# Mutations in a nanobody against a Streptomyces tetratricopeptide repeat protein

Target, a Streptomyces tetratricopeptide repeat protein (possibly a single domain of it): MTTAVHPAVERADLLIDLKRYEEARELLARRLAEDPEDVRAWVKLARSHLGDDKDGPKALQATERALALDPEDIGALVIHAHALRAACRFPETEGILREVIRLAPDHWHGYALLADWLWRIRVIRSA

Starting nanobody, numbered sequentially along the chain: QVQLQESGGGLVQAGGSLRLSCAASGRTDGITLDGWFRQAPGKEREFVAAVIPVDGETYNADSVKGRFTISRDNAKNTVSLQMNSLKPEDTAVYYCAAVQPGESPGHTKAYWGQGTQVTVSS

Predicted structure:
């Protein structure tokens, strides 16, 4: 059962789409100070770091908080995989993508992400 | 830049079989994922099967496991879906899809065929 997304998180998501990352992070920081168990807020914080400064470690800190709260949240796992890739933790990246497929075998997104990953790592290894 | 064309749909009795084909043309190098989806009237498009060309692994939705088999012919750039033990609930328009890498890591481009009708009568 999905929980309603807090208005501050919805606004932060819009700011991220508009590439206003600093404003989004400020809004998310205030939200998380009020409710540190808001899984959606942690996921969006991680997304903001991946979209802006490609900071894998900061994104990982946020997704690890989200996954501590809900270990099977598909959105958090996907962003966690992206964060692991940005931090160059490649065996863990593949592992998370395969977990997404196991948890959501009827959803295309996980397969597309795994396939893209396998293609890119194969090309790198063959060079 | 990839064009996909499905074929092989039609009318079949419950318990019967059909084989769908999807021919890819255009800039087909670098396809990372091939798949089949279906959409019944009034319902959302749902995943059916996928194959990852790099390692040949295949995946099926739970509703079709054991009955449907996806395969890829790399020489012909074709993807097939063998559908056995068909049921009336398999009635839908079937779409093939292909995915290529986008310009940035983690981004992908998806291409879709026009669809082919499969009708399973009881």
């Amino acid at each position: 059962m999905t929980t309603a997304v807090h208005p501050a998180v919805e606004r932060a998501d819009l700011l991220i789409d508009l590439k206003r990352y600093e404003e989004a992070r400020e809004l998310l920081a205030r939200r998380l100070a009020e409710d540190p168990e808001d899984v959606r807020a942690w996921v969006k914080l991680a997304r903001s770091h991946l979209g802006d400064d490609k900071d894998g470690p900061k994104a990982l800190q946020a997704t690890e908080r989200a996954l501590a709260l809900d270990p099977e949240d598909i959105g958090a796992l996907v962003i966690h995989a992206h964060a692991l890739r940005a931090a160059c933790r490649f065996p863990e990246t593949e592992g998370i993508l395969r977990e997404v497929i196991r948890l959501a075998p009827d959803h295309w997104h996980g397969y597309a992400l795994l396939a893209d990953w396998l293609w890119r790592i194969r090309v790198i290894r063959s060079a | 830049q990839v064009q996909l064309q499905e074929s092989g749909g039609g009318l079949v009795q419950a318990g019967g079989s059909l084989r769908l084909s999807c021919a890819a043309s255009g800039r087909t190098d670098g396809i990372t994922l091939d798949g089949w989806f279906r959409q019944a009237p009034g319902k959302e498009r749902e995943f059916v099967a996928a194959v990852i060309p790099v390692d040949g692994e295949t995946y099926n939705a739970d509703s079709v496991k054991g009955r449907f088999t996806i395969s890829r012919d790399n020489a012909k750039n074709t993807v097939s879906l063998q559908m056995n033990s068909l049921k009336p609930e398999d009635t839908a328009v079937y779409y093939c899809a292909a995915v290529q890498p986008g310009e940035s890591p983690g981004h992908t481009k998806a291409y879709w065929g026009q669809g082919t009708q499969v009708t399973v009568s009881s």

All structures and effects on binding were computed rather than measured, and may be mistaken.

## CDR1 and its neighbours at the target helices

Step 1 introduced G35R+E57Q into the starting nanobody, the first baseline. Gly35 in CDR1 had grazed target Trp108, and Glu57 in CDR2 had formed a salt bridge with target Arg98. Predicted binding was greatly reduced. The mutant could not be placed reliably on the target. Crowding beside the tryptophan and loss of the charge pair were both plausible causes.

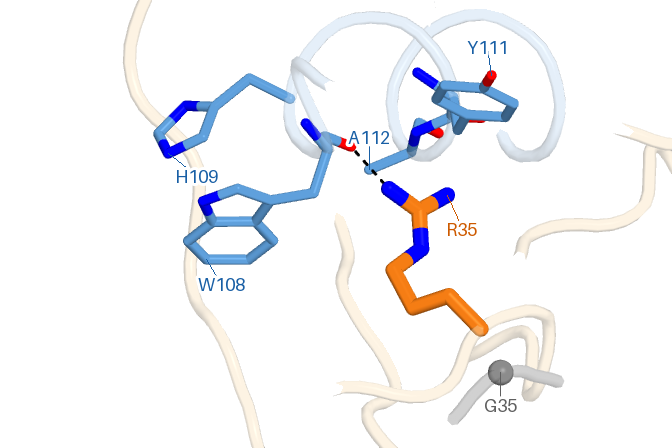
G35R near target Trp108, His109, Tyr111 and Ala112, with the old side chain in gray, the new one in orange and target residues in blue. These views use one predicted model apiece and draw its polar contacts as dashes; a bond that most other predictions lack is treated as absent in the text.

Step 2 tested L33Y+T108S. Leu33 in CDR1 had nestled among target Trp108, Tyr111, Ala112 and Ala115, while Thr108 in CDR3 had rested against target Asp116. This design came out far behind in the prediction, again without a dependable binding position. A site fitted to leucine may have lacked room for a rigid, polar-tipped ring, although the serine could also have contributed.

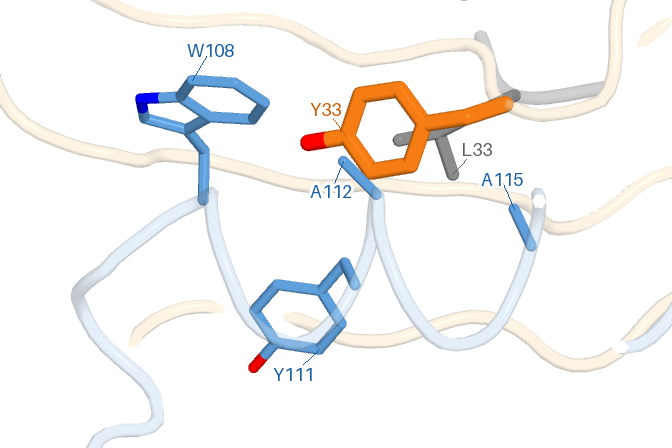
L33Y with target Trp108, Tyr111, Ala112 and Ala115.

## The CDR3 edge and the other loops

Step 3 combined D55Q+G106R. Asp55 in CDR2 had only brushed target Arg98 and Leu118, and Gly106 in CDR3 had lain loosely near target His82, Arg85, Leu113, Asp116 and Arg120. Predicted binding was essentially unchanged, so the baseline stood. Gln55 leaned on target Leu118, and Arg106 reached target His82 and Arg47. Repulsion between the arginines, and a lost contact between binder Val54 and target Trp119, may have offset the added packing.

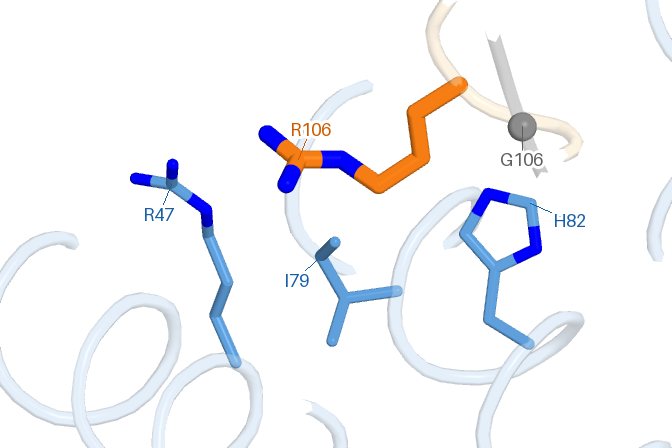
G106R with target Arg47, Ile79 and His82, the old binder superimposed on the new pose.

In step 4, G102Y replaced a CDR3 glycine that had made slight contact with target Arg120. The mutant was predicted to bind worse. Tyr102 lay against target His82, Leu113 and Asp116, with backbone hydrogen bonds to Asp116 and Arg120. Binder Pro105 also gained target His82, but binder Ala97 lost target Trp108. Accommodating the ring may have disturbed the loop's fit, so that extra contacts brought no benefit.

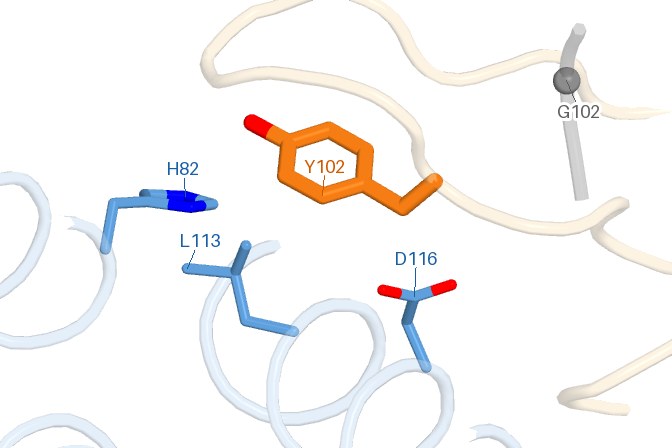
G102Y with target His82, Leu113 and Asp116, the old binder superimposed on the new pose.

Step 5 made G30R+S104Y. Gly30 in CDR1 had skimmed target Trp119, and Ser104 in CDR3 had made a backbone hydrogen bond with target Arg120. Predicted binding was improved, and this design became the baseline. Arg30 still only skimmed the tryptophan, and Tyr104 kept the same hydrogen bond. These contacts did not explain the gain, and neither mutation was tested alone.

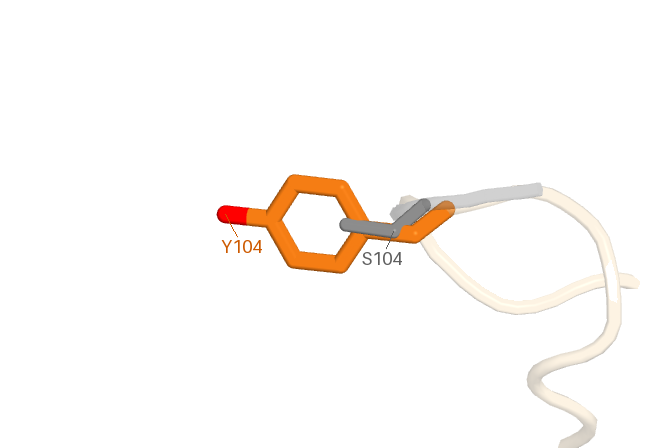
S104Y, with no target residue near enough to be drawn.

## CDR2 near target Arg98 and Leu118

Step 6 was the single mutation D55N. In the new baseline, binder Asp55 had formed a salt bridge with target Arg98. The change was predicted to boost binding and was carried forward. Asn55 made only light contact with target Arg98 and Leu118, so the improvement came despite a lost charge pair. With binder Glu57 available to that arginine, a second acid may have been unnecessary and costly to strip of water.

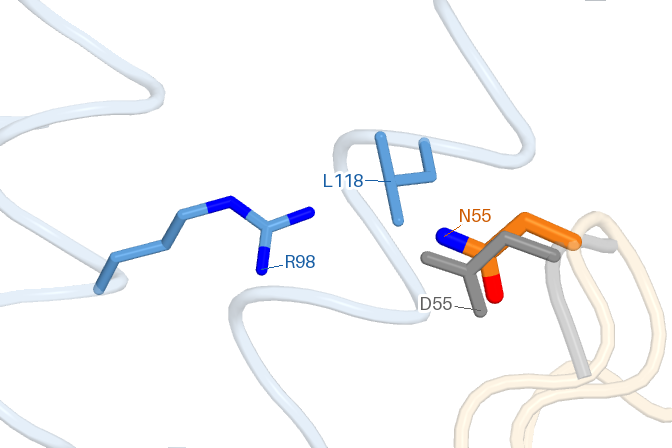
D55N with target Arg98 and Leu118.

Step 7 applied N55R+V99I. Asn55 had sat lightly beside target Arg98 and Leu118, and Val99 in CDR3 had just reached target Trp108. The pair was predicted to diminish binding and was dropped. Arg55 bridged to target Glu94 and contacted Leu118, but brought its positive charge close to Arg98. Ile99 pressed against target Trp108. Elsewhere, binder Val54 gained target Leu118 and Arg122, binder Pro101 moved from target Trp119 to Asp116, and binder Gly102 lost its backbone hydrogen bond to target Arg120. Either charge repulsion or the altered seating of CDR3 could have been responsible.

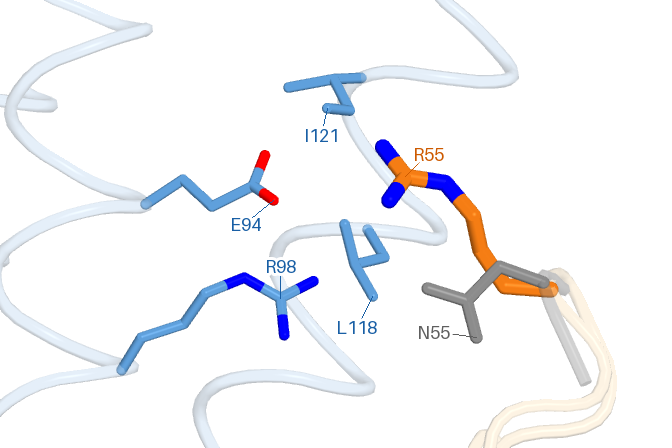
N55R with target Glu94, Arg98, Leu118 and Ile121.

Step 8 paired I52T+P105Y. Ile52 in CDR2 had covered target Leu114, Ala115 and Leu118, and Pro105 in CDR3 had rested on target Arg85. The design was predicted to bind much worse. The nanobody shifted, leaving Thr52 in contact with only target Ala115 and Tyr105 grazing target His82. Binder Arg30 and Pro101 both lost target Trp119, and binder Tyr59 lost target Ile101. The shorter, more polar threonine probably covered the leucines poorly, though this step alone could not separate the mutations.

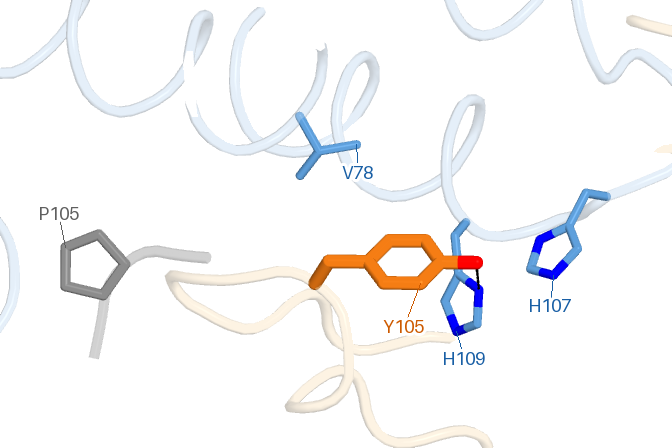
P105Y with target Val78, His107 and His109, the old binder superimposed on the new pose.

## CDR3 near target Arg85 and Arg120

Step 9 tried G102L+P105A. Binder Gly102 had made a backbone hydrogen bond with target Arg120, and binder Pro105 had contacted target Arg85. The prediction showed no clear difference, and the baseline was retained. Leu102 preserved the hydrogen bond, Ala105 lay against target Arg120, and binder Val54 exchanged target Trp119 for Leu118. Position 102 thus appeared not to require glycine, perhaps because its bond used the main chain and leucine was easier to accommodate than tyrosine.

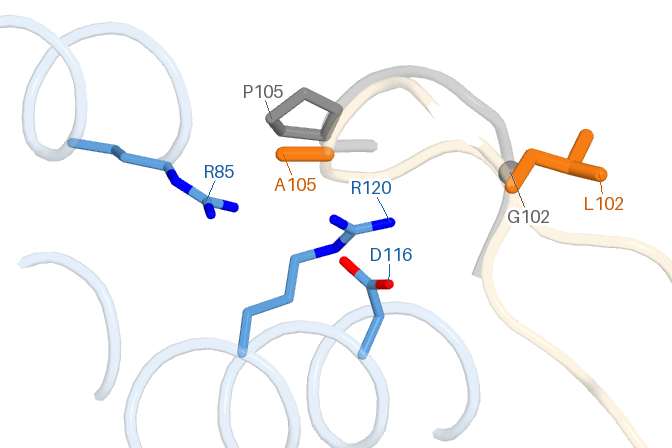
G102L+P105A with target Arg85, Asp116 and Arg120.

Step 10 examined P105Y alone, again replacing the binder proline beside target Arg85. Predicted binding stayed about level, and the mutation was not adopted. Tyr105 contacted target His82 as well as Arg85, and binder Val54 gained target Arg122. Because the same baseline tolerated this tyrosine, the large loss in step 8 pointed to I52T, either by itself or in combination with P105Y.

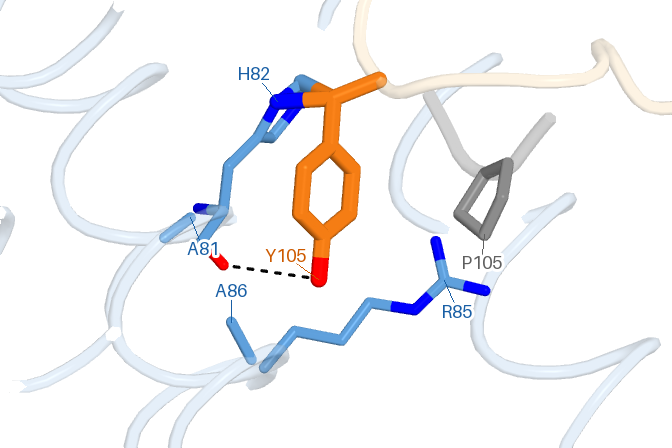
P105Y with target Ala81, His82, Arg85 and Ala86, the old binder superimposed on the new pose.

## The surface around target Asp116 and Trp119

Step 11 introduced I31T+T32I+P53V. Thr32 in CDR1 had lain against target Ala115 and Trp119, whereas binder Ile31 and Pro53 had made no persistent contact. The triple mutant came out ahead in the prediction and became the baseline. Ile32 kept both contacts and added target Asp116, while Thr31 and Val53 stayed clear of the target. Binder Val54 settled against target Leu118 and Arg122, and both it and binder Arg30 lost contact with Trp119. Isoleucine plausibly suited the nonpolar alanine and tryptophan surface better than threonine, but the other mutations could have helped by reshaping the loops.

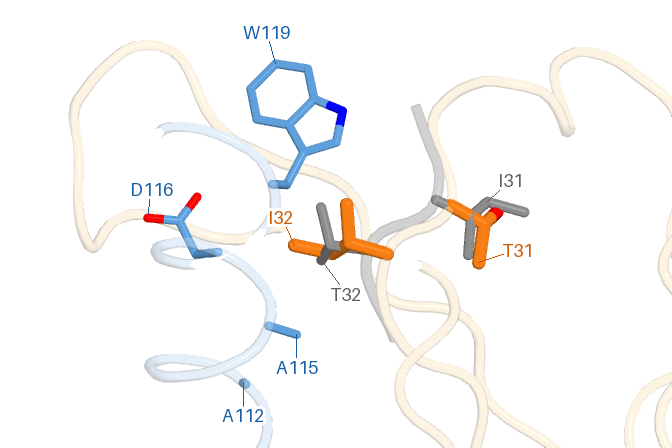
I31T and T32I with target Ala112, Ala115, Asp116 and Trp119.

In step 12, E103R reversed the charge of a CDR3 residue that had been in marginal contact with target Arg120. Predicted binding was about the same, leaving the baseline in place. Arg103 made equally slight contact, suggesting that this side chain was too peripheral for its charge to matter much.

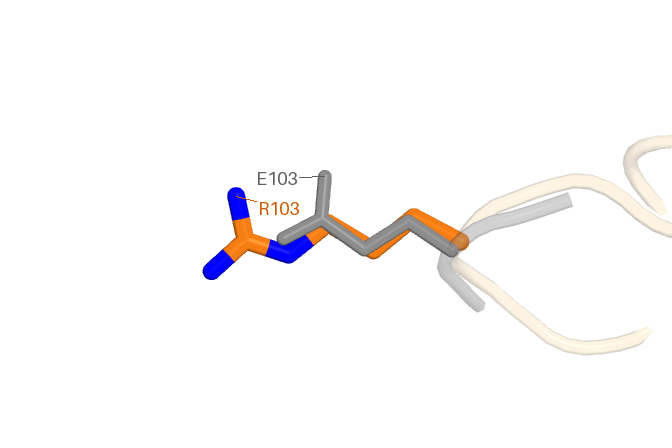
E103R, with no target residue within drawing range.

Step 13 tested D34N+E103R+T108I. Binder Asp34 had lacked a stable target contact, Glu103 had brushed target Arg120, and Thr108 had rested on target Asp116. The design came out neither ahead nor behind in the prediction and was not kept. Asn34 and Arg103 remained peripheral, while Ile108 added contacts with target Trp108 and Ala112. Placing a wholly nonpolar side chain beside the aspartate may have cancelled the benefit of broader packing.

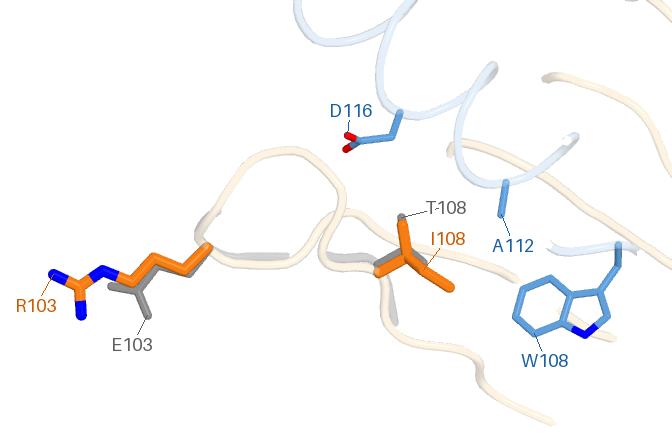
E103R and T108I with target Trp108, Ala112 and Asp116.

## The Arg98 to Tyr111 region and adjacent contacts

Step 14 combined E57F+Y59H+T108E. Binder Glu57 had paired with target Arg98, Tyr59 had lain against target Ile101 and Tyr111, and Thr108 had contacted target Asp116. Predicted binding was reduced. Phe57 met target Tyr111 in place of the salt bridge. His59 hydrogen-bonded to target Asp106, Tyr111 and the Pro105 backbone, but no longer covered Ile101. Glu108 put a negative charge beside target Asp116. Binder Leu33, Phe47 and Ile52 also lost target Ala115, Tyr111 and Leu118, respectively. The new hydrogen bonds apparently could not compensate for poorer charge matching and looser packing.

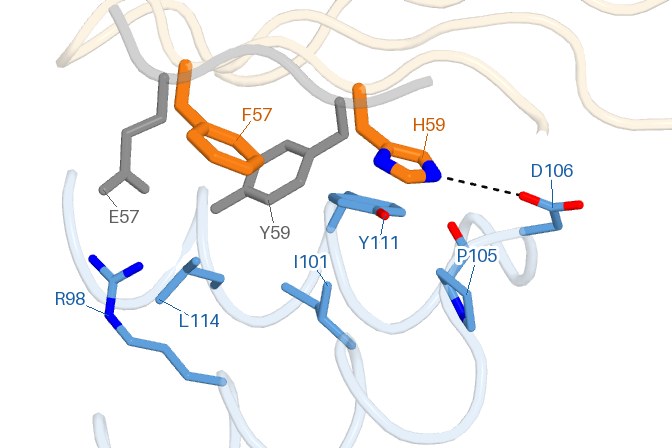
E57F and Y59H with target Arg98, Ile101, Pro105, Asp106, Tyr111 and Leu114.

Step 15 made E103R+T108I, replacing the binder glutamate near target Arg120 and the threonine against target Asp116. Predicted binding was effectively unchanged, and the baseline held. Arg103 again only grazed its neighbour, and Ile108 again spanned target Trp108, Ala112 and Asp116. Together with steps 12 and 13, this suggested that neither T108I nor D34N had much effect.

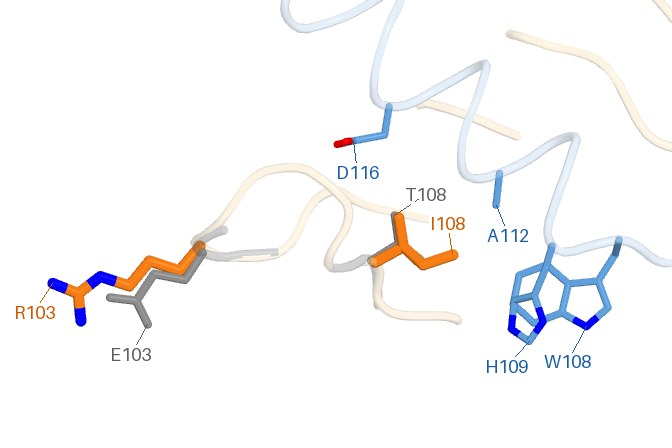
E103R and T108I with target Trp108, His109, Ala112 and Asp116.

Step 16 applied R30Q+E57L+G106A. Binder Arg30 had skimmed target Trp119, Glu57 had bridged to target Arg98, and Gly106 had made a backbone hydrogen bond with target Asp116. These mutations were predicted to diminish binding sharply. Gln30 and Leu57 held no lasting contact, and Ala106 only brushed target His82. Binder Tyr59 lost target Ile101, binder Tyr104 lost its bond to target Arg120, and binder Pro105 ceded target Arg85 to Tyr104. Losing polar anchors in both CDR2 and CDR3 was a likely cause. Glycine was not clearly essential at binder position 106, however, since arginine had been tolerated there in step 3.

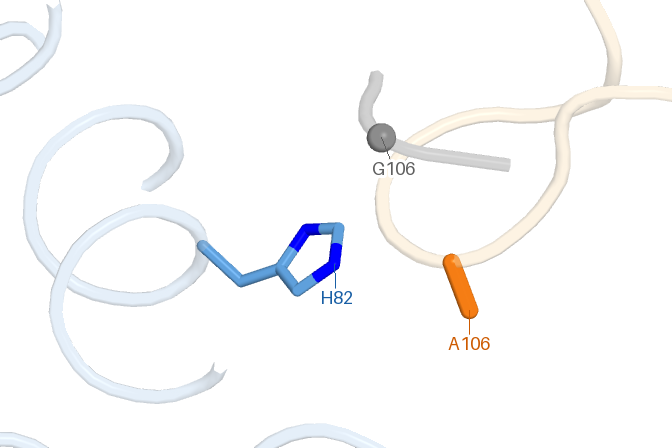
G106A with target His82, the old binder superimposed on the new pose.

Step 17 tried Y59I+V99L. Binder Tyr59 had spanned target Ile101 and Tyr111, and Val99 had sat against target Trp108. The mutant came out behind in the prediction. Ile59 retained only target Tyr111, while Leu99 contacted target Ala112 as well as Trp108. Isoleucine may have lacked the reach of the aromatic ring, or leucine may have crowded the interface.

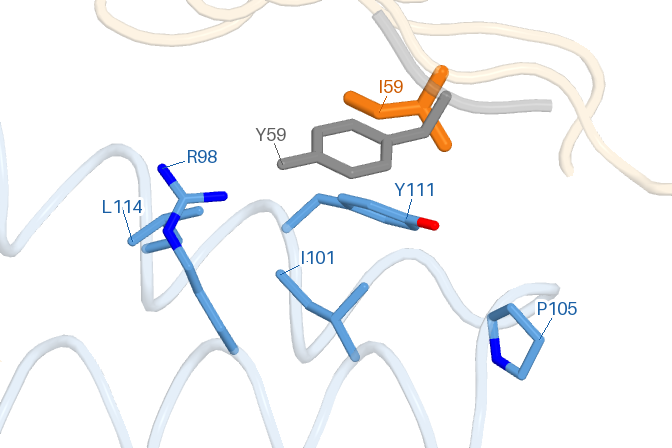
Y59I with target Arg98, Ile101, Pro105, Tyr111 and Leu114.

## The interface as a whole

The best design was that of step 11, carrying G30R+I31T+T32I+P53V+D55N+S104Y. It was predicted to bind far better than the starting nanobody, with moderate confidence in the modelled interface.

Final nanobody: QVQLQESGGGLVQAGGSLRLSCAASGRTDRTILDGWFRQAPGKEREFVAAVIVVNGETYNADSVKGRFTISRDNAKNTVSLQMNSLKPEDTAVYYCAAVQPGEYPGHTKAYWGQGTQVTVSS

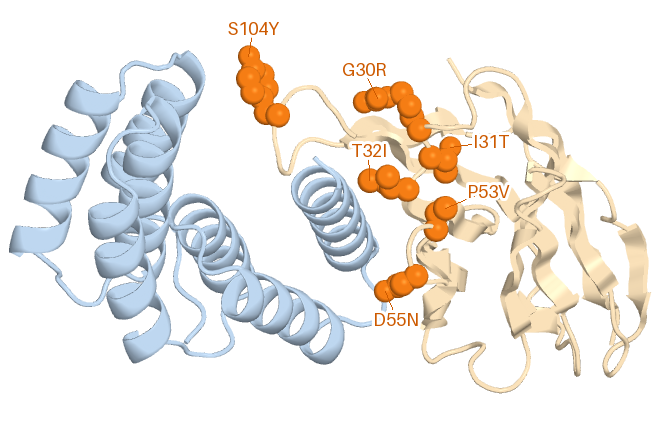
The final complex, with the target in pale blue, the binder in pale orange and side chains that differ from the start as orange spheres.

The predictions favored close nonpolar coverage of the target surface from Trp108 to Trp119. Binder Leu33, Val99 and framework Phe37 and Phe47 surrounded target Trp108. Ile52 and Val54 covered target Leu118, and Ile32 and Pro101 met target Trp119. Medium-sized hydrophobic side chains suited positions 32, 33 and 52. Designs with tyrosine at 33, arginine at 35, threonine at 52 or a larger residue at 99 all fell behind, although each carried a second mutation.

Beside this core, the predictions favored Glu57 opposite target Arg98, a neutral asparagine at binder position 55, and Tyr59 across target Ile101 and Tyr111. Every design replacing Glu57 or Tyr59 fared worse, again always alongside other changes. The favored CDR3 kept backbone hydrogen bonds from positions 102 and 104 to target Arg120 and from 106 to target Asp116, while positions 103 and 105 tolerated varied side chains. The predictions argued against tyrosine at binder position 102, against placing like charges beside target Arg98 or Asp116, and against adding peripheral contacts at the expense of the central packing.